# Designing a minibinder against a Terriglobus nucleotidyl transferase domain

The target is a polymerase nucleotidyl transferase domain-containing protein from Terriglobus.

Target sequence: MNGRHEIDSRREQIEAICREHGVARLLVFGSVLRDDFNPDTSDIDLLVKFMPNVQKPWAGEYTDLQSAMEALFRRRVDVIPEGSIKNPYRLVNIEREQELLYAA

Starting binder: SKKEKIEALKEDIEWYENNIKEGKEESKEAKKKAEKEGEEAVKSFEKGLKKHLFYNYQQIKELEDLIKEIEKAQ

Predicted structure:
Amino acid sequence: MNGRHEIDSRREQIEAICREHGVARLLVFGSVLRDDFNPDTSDIDLLVKFMPNVQKPWAGEYTDLQSAMEALFRRRVDVIPEGSIKNPYRLVNIEREQELLYAA
Amino acid sequence: SKKEKIEALKEDIEWYENNIKEGKEESKEAKKKAEKEGEEAVKSFEKGLKKHLFYNYQQIKELEDLIKEIEKAQ
Repeated sequence: MNGRHEIDSRREQIEAICREHGVARLLVFGSVLRDDFNPDTSDIDLLVKFMPNVQKPWAGEYTDLQSAMEALFRRRVDVIPEGSIKNPYRLVNIEREQELLYAA
Repeated sequence: SKKEKIEALKEDIEWYENNIKEGKEESKEAKKKAEKEGEEAVKSFEKGLKKHLFYNYQQIKELEDLIKEIEKAQ
């Protein structure tokens, strides 16, 4: 559970960034929720859904959010649109090991 | 069945292909708006479009590889 301190220690800041950037839902998944998280090298993986008028993934909102989260966590953060992972083998693992961080 | 699994993956590839098409087509108007708003808006737009296209192409490749693995598993 080493990676959960990265999340838990930053809860208020995560919420503030989500409000500022128009996030409707934010989830975390991947190694940050597992014991194989490396505090020095591991990325943080996020699934995001924006409020209705901010839903075009080619707009700058995704990269703006990614930059804000990378500054907060001081590590690589991968921001992925909710629903955009279709590989069934990855989806099964993600659905088992995800945690809601923010909901508007 | 094997056929049904491959068909579902092909439908998902088509979904990603449509995302690419929409991004390229719809982004033309958004680019013009960003150009009128200034240099920072243009940089943000270009970064977002590049990430969108790259991500969707990567997903297509991943699914195409998966189809090949399923076909080999005969």

All structures and binding outcomes here are predicted by computation, and none is measured.

## Round 1

How does the starting binder respond to Tyr16Arg with Gly48Leu?

Prediction: The pair is expected to reduce affinity sharply, and no reliable complex emerges. Binder Tyr16 hydrogen-bonds to the backbone of target Ser84 and Lys86, while Gly48 lies near target Trp58 and Thr63. Losing the ring or crowding that gap could be responsible.

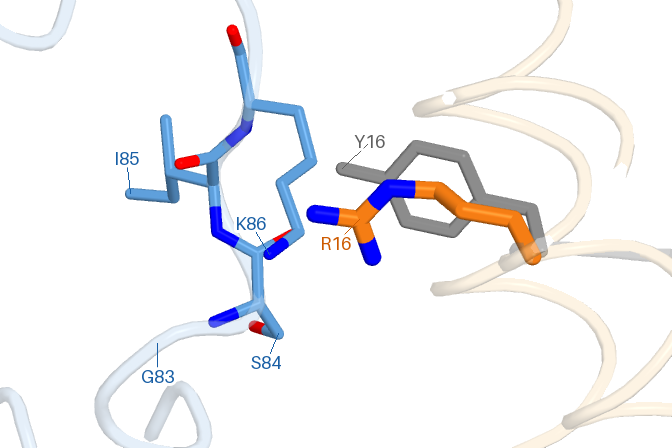
Tyr16Arg overlaid on the earlier pose near target Ser84 and Lys86, with the old side chain gray, the new orange and target residues blue. These views use one predicted model apiece and draw its polar contacts as dashes; the discussion ignores those that don't recur across predictions.

## Round 2

What does Gly23Met do in the binder's first helix?

Prediction: It is predicted to strengthen binding and becomes the incumbent. Glycine only grazes target Trp58, whereas methionine lies against it, plausibly covering more of the hydrophobic indole. Binder Leu49 also settles against Trp58, as Glu26, Ser27 and Ala30 ease away.

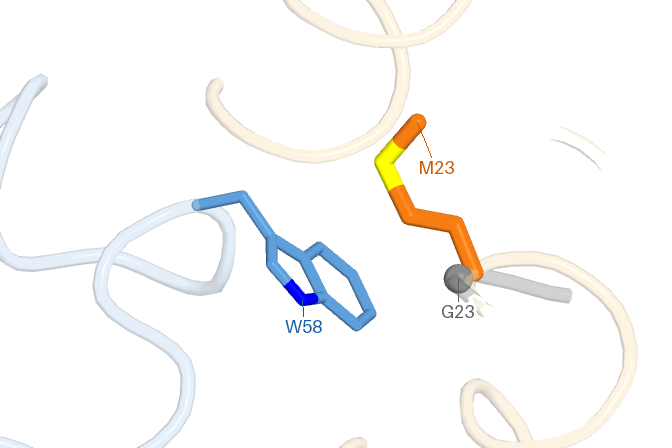
Gly23Met beside target Trp58.

## Round 3

What follows from Asp12Glu with Tyr16Lys?

Prediction: The variant is a far poorer predicted binder, with no dependable pose. Both original residues touch target Lys86. Lysine at 16 would replace a ring with a like charge beside it, though the longer acid at 12 may contribute.

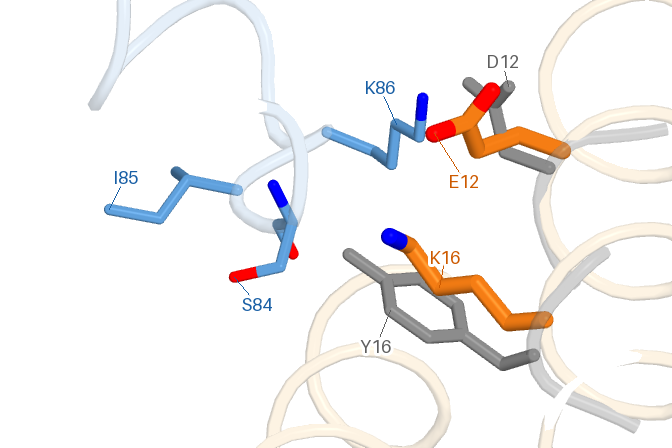
Tyr16Lys and Asp12Glu overlaid on the earlier pose near target Ser84 and Lys86.

## Round 4

How does Tyr16Phe fare alone?

Prediction: It comes out far behind in the prediction. Phenylalanine still touches target Lys86 but loses contact with Ser84 and the hydrogen bonds to both backbones. Only the hydroxyl is removed, so it appears to anchor this target loop.

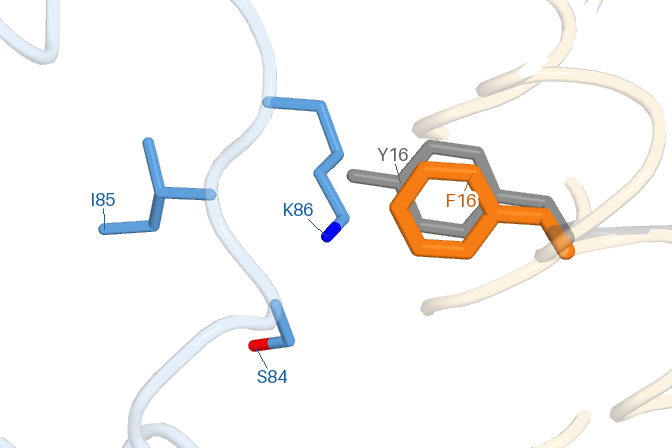
Tyr16Phe beside target Ser84, Ile85 and Lys86.

## Round 5

What happens with Met23Gly and Leu49Ala?

Prediction: The binder is predicted to bind much worse and cannot be placed reliably. Both mutations strip hydrophobic surface from around target Trp58. The starting design docks with glycine at 23, which suggests that shortening residue 49 adds to the damage.

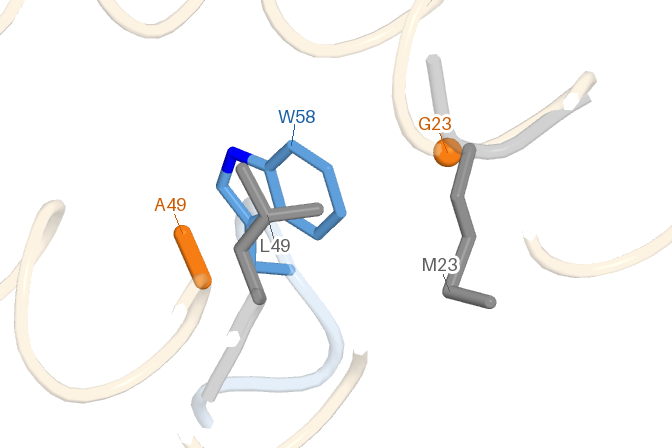
Leu49Ala and Met23Gly beside target Trp58.

## Round 6

What is the effect of Leu49Tyr in the second helix?

Prediction: This mutation is expected to enhance affinity and joins Met23 in the incumbent. Tyrosine keeps leucine's contact with target Trp58, and a hydrogen bond forms between their backbones. The broad ring may fit the indole better and help align the main chains.

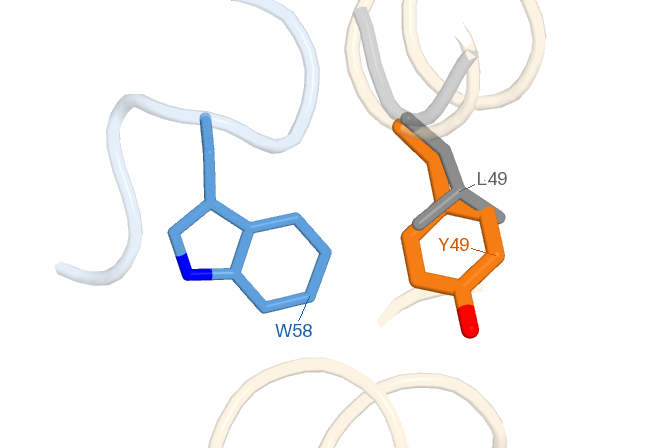
Leu49Tyr beside target Trp58.

## Round 7

Where do Leu9Arg and Ala30Ser leave the design?

Prediction: They are predicted to weaken binding greatly, leaving the pose uncertain. Binder Leu9 only brushes target Pro88, and Ala30 skims target Trp58 and Ala59. Such light contacts explain little, though polar replacements might disturb the binder's own packing.

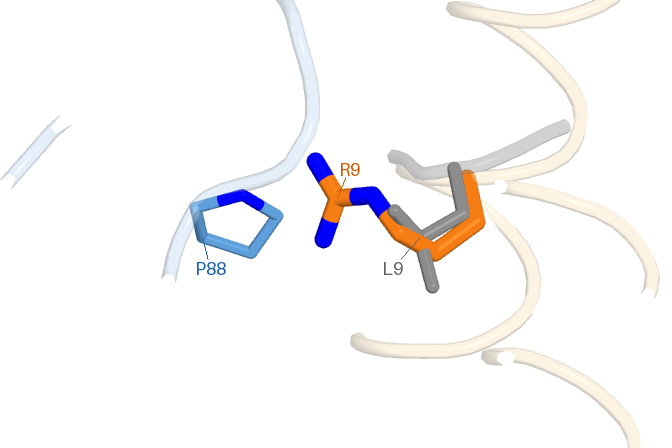
Leu9Arg overlaid on the earlier pose near target Pro88.

## Round 8

How does Gly48Ala with Leu63Met compare?

Prediction: It falls far behind in the prediction, without a credible complex. Binder Gly48 sits near target Trp58 and Thr63, where even a methyl group might crowd the helix. Binder Leu63, which rests against target Asn87, changes too, so the cause is unresolved.

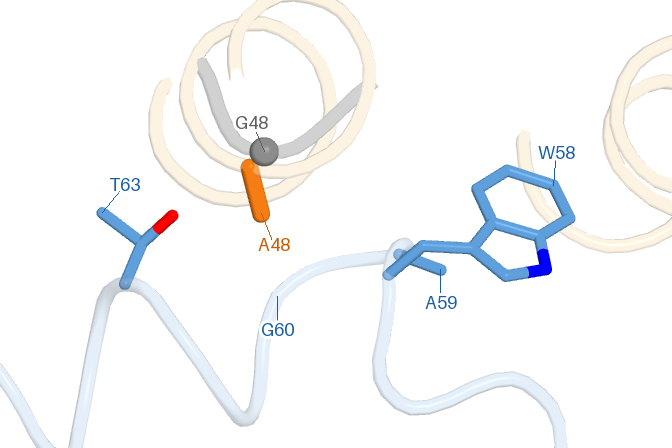
Gly48Ala overlaid on the earlier pose near target Trp58, Gly60 and Thr63.

## Round 9

What comes of Tyr49Phe with Leu66Tyr?

Prediction: A much poorer predicted binder results, its placement unresolved. Binder Tyr49 meets target Trp58, and Leu66 covers target Pro88 and Tyr89. The backbone hydrogen bond at 49 needs no hydroxyl, so extra bulk at 66 is a plausible, unproven cause.

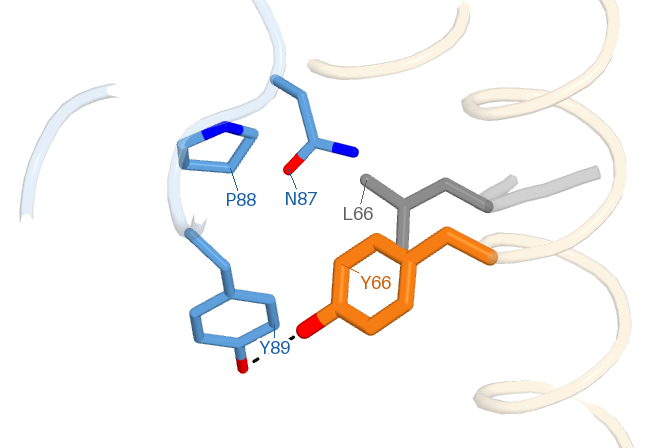
Leu66Tyr beside target Asn87, Pro88 and Tyr89.

## Round 10

What do Met23Arg and Glu62Tyr bring?

Prediction: They are expected to reduce affinity steeply, and no trustworthy pose remains. Arginine puts a charge where methionine covers target Trp58, and tyrosine replaces the carboxylate that hydrogen-bonds to target Asn87. Either could be costly.

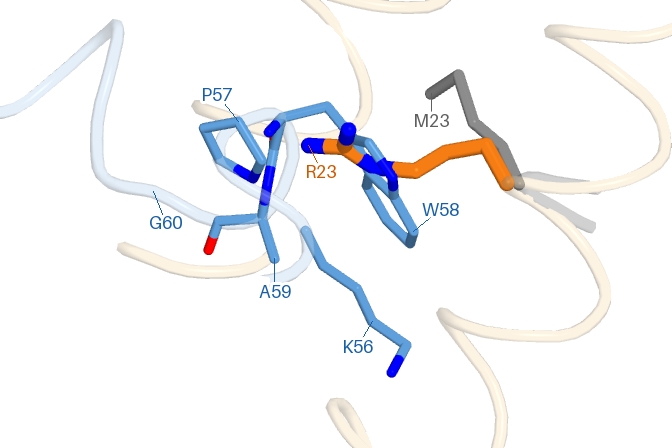
Met23Arg overlaid on the earlier pose near target Lys56 and Trp58.

## Round 11

How does the design respond to Lys47Val with Leu63Ala?

Prediction: It is predicted to bind far worse, with no settled placement. Binder Lys47 lies against target Thr63, and binder Leu63 against target Asn87. Both replacements have less reach, and valine also suits a helix less well.

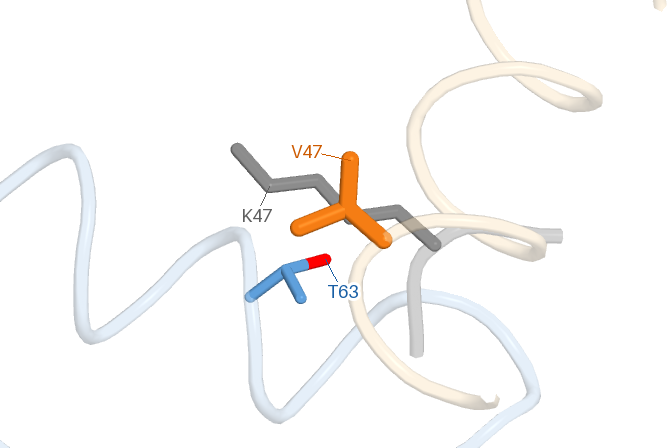
Lys47Val beside target Thr63.

## Round 12

What results from Phe45Tyr with Glu62Leu?

Prediction: The pair is predicted to weaken binding severely and yields no reliable pose. Binder Phe45 meets target Trp58 and Ala59, a nonpolar patch that may not accommodate a hydroxyl. Leucine at 62, meanwhile, cannot take over glutamate's hydrogen bond to target Asn87.

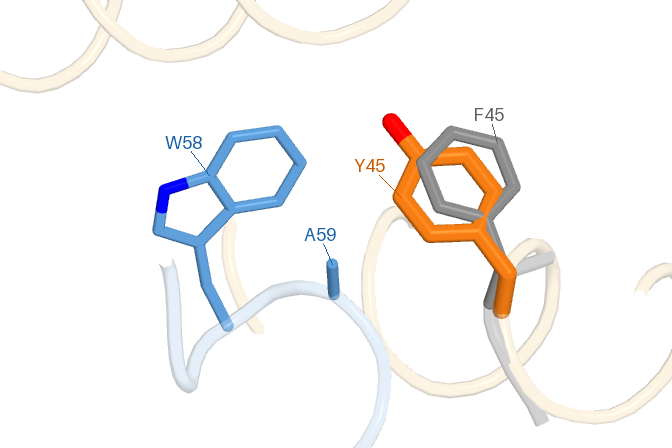
Phe45Tyr overlaid on the earlier pose near target Trp58 and Ala59.

## Round 13

How do Trp15Phe and Ser44Ala fare together?

Prediction: They come out far behind in the prediction, with the docking uncertain. Binder Trp15 spans target Ser84 and Lys86, while Ser44 hydrogen-bonds to target Asp64 and the Gly60 backbone. The smaller ring, the missing hydroxyl or both may account for it.

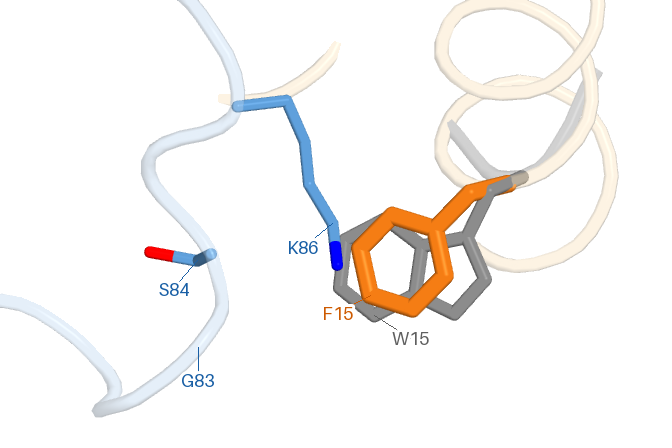
Trp15Phe beside target Gly83, Ser84 and Lys86.

## Round 14

What does Ser27Arg do in the first helix?

Prediction: It gives a better predicted binder and is carried forward. Serine and arginine alike only graze target Trp58, so the contacts do not explain the gain. Arginine's greater helix propensity is one possibility.

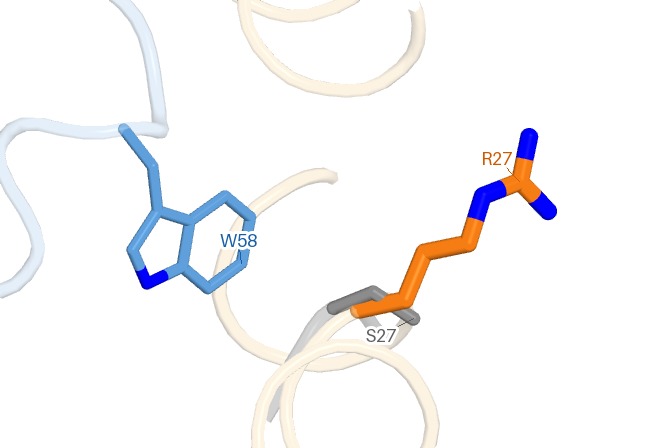
Ser27Arg beside target Trp58.

## Round 15

What happens when Glu46Lys accompanies Tyr55Phe?

Prediction: The variant is predicted to bind better, and both mutations enter the incumbent. Residue 46 has no lasting target contact in either form. Phe55 still rests against target Ser84 without tyrosine's hydrogen bonds, while binder Lys51 gains one to the backbone of target Val79. This hydroxyl seems dispensable, but neither mutation can be credited alone.

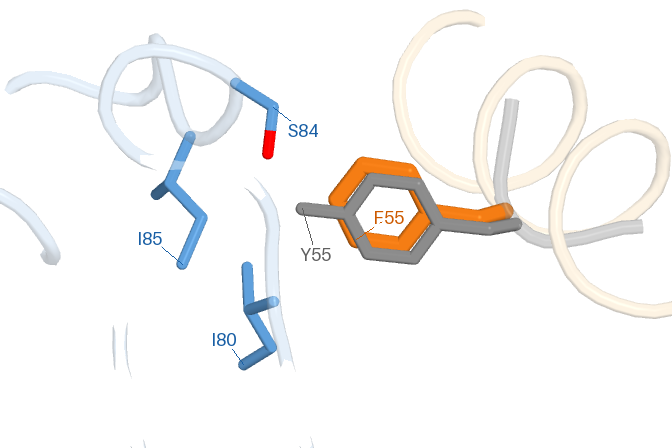
Tyr55Phe beside target Ile80, Ser84 and Ile85.

## Round 16

What is the effect of Glu62Asp?

Prediction: Expected affinity is essentially unchanged, so the incumbent keeps glutamate. The shorter acid retains the hydrogen bond to target Asn87 but loses its packing there and the salt bridge to target Arg90. Those lost contacts therefore seem to add little.

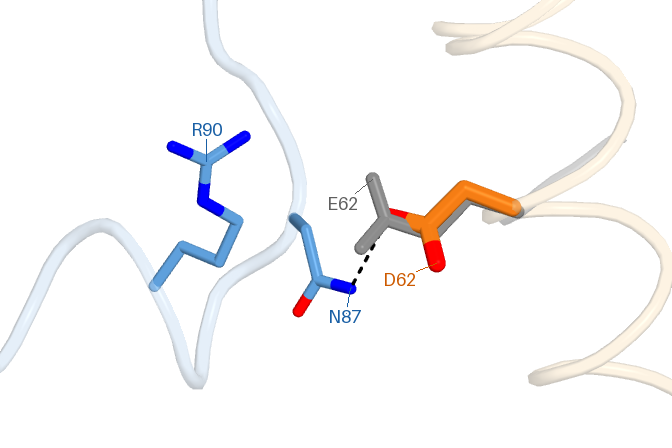
Glu62Asp beside target Asn87 and Arg90.

## Round 17

How does Phe45Ile compare?

Prediction: It is expected to reduce affinity greatly. Isoleucine loses the ring's hold on target Trp58 and Ala59. Binder Tyr49 picks up Ala59, but Ser44 and Lys47 leave target Thr63, and Ser44 loses its bond to target Asp64. The ring probably seats this whole stretch of helix.

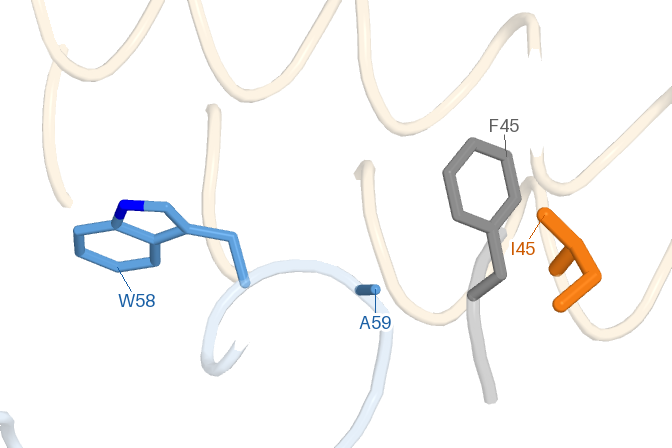
Phe45Ile beside target Trp58 and Ala59.

## Round 18

What follows from Leu9Met with Leu66Tyr?

Prediction: The pair comes out behind in the prediction. Met9 presses against target Pro88 more fully than leucine does, but Tyr66 keeps Pro88 while losing target Tyr89. Together with round 9, this suggests that leucine fits position 66 better, although tyrosine is never tested alone.

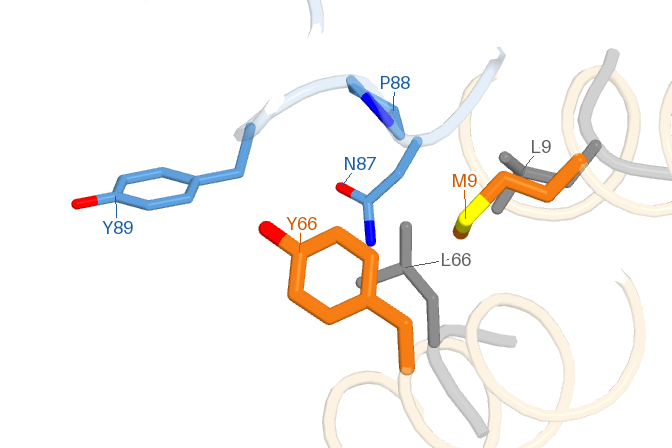
Leu66Tyr and Leu9Met beside target Pro88 and Tyr89.

## Round 19

What does His52Ile do?

Prediction: It is predicted to weaken binding substantially. Histidine nestles among target Trp58, Tyr62 and Pro81, whereas isoleucine holds no lasting target contact, and binder Ser44 slips off target Thr63. The site seems to need a flat ring rather than hydrophobicity alone.

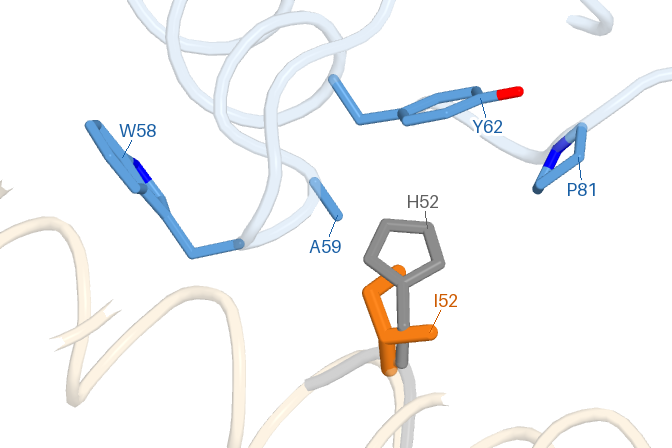
His52Ile beside target Trp58, Tyr62 and Pro81.

## The resulting design

The best design is that of round 15, carrying Gly23Met, Ser27Arg, Glu46Lys, Tyr49 from Leu49Tyr, and Tyr55Phe. It is predicted to bind far better than the starting binder, with a confidently modelled interface.

Final binder: SKKEKIEALKEDIEWYENNIKEMKEERKEAKKKAEKEGEEAVKSFKKGYKKHLFFNYQQIKELEDLIKEIEKAQ

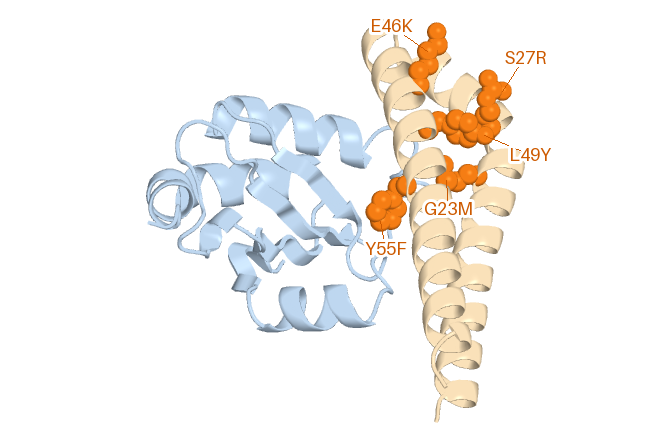
The final complex, with the target pale blue, the binder pale orange and side chains that differ from the start as orange spheres.

## What this target wants

The predictions favor surrounding target Trp58 with methionine at binder position 23 and rings at 45, 49 and 52. Along the target's Ser84 to Lys86 loop, they favor Tyr16 with its hydroxyl, beside Trp15, while phenylalanine serves at 55. Position 62 accepts either acid as a partner for target Asn87.

The modelled interface also uses binder Ser44 to hydrogen-bond to target Asp64, Gly48 to approach target Thr63, and Lys51 to pair with target Asp78. Binder Leu63 and Leu66 cover target Asn87 to Tyr89. None of these is varied alone, so their individual importance is less certain.

The clearest things to avoid, by these predictions, are removing the hydroxyl at 16 and swapping the rings at 45 or 52 for isoleucine. More tentatively, they discourage enlarging Gly48, shrinking residue 49 and placing tyrosine at 66.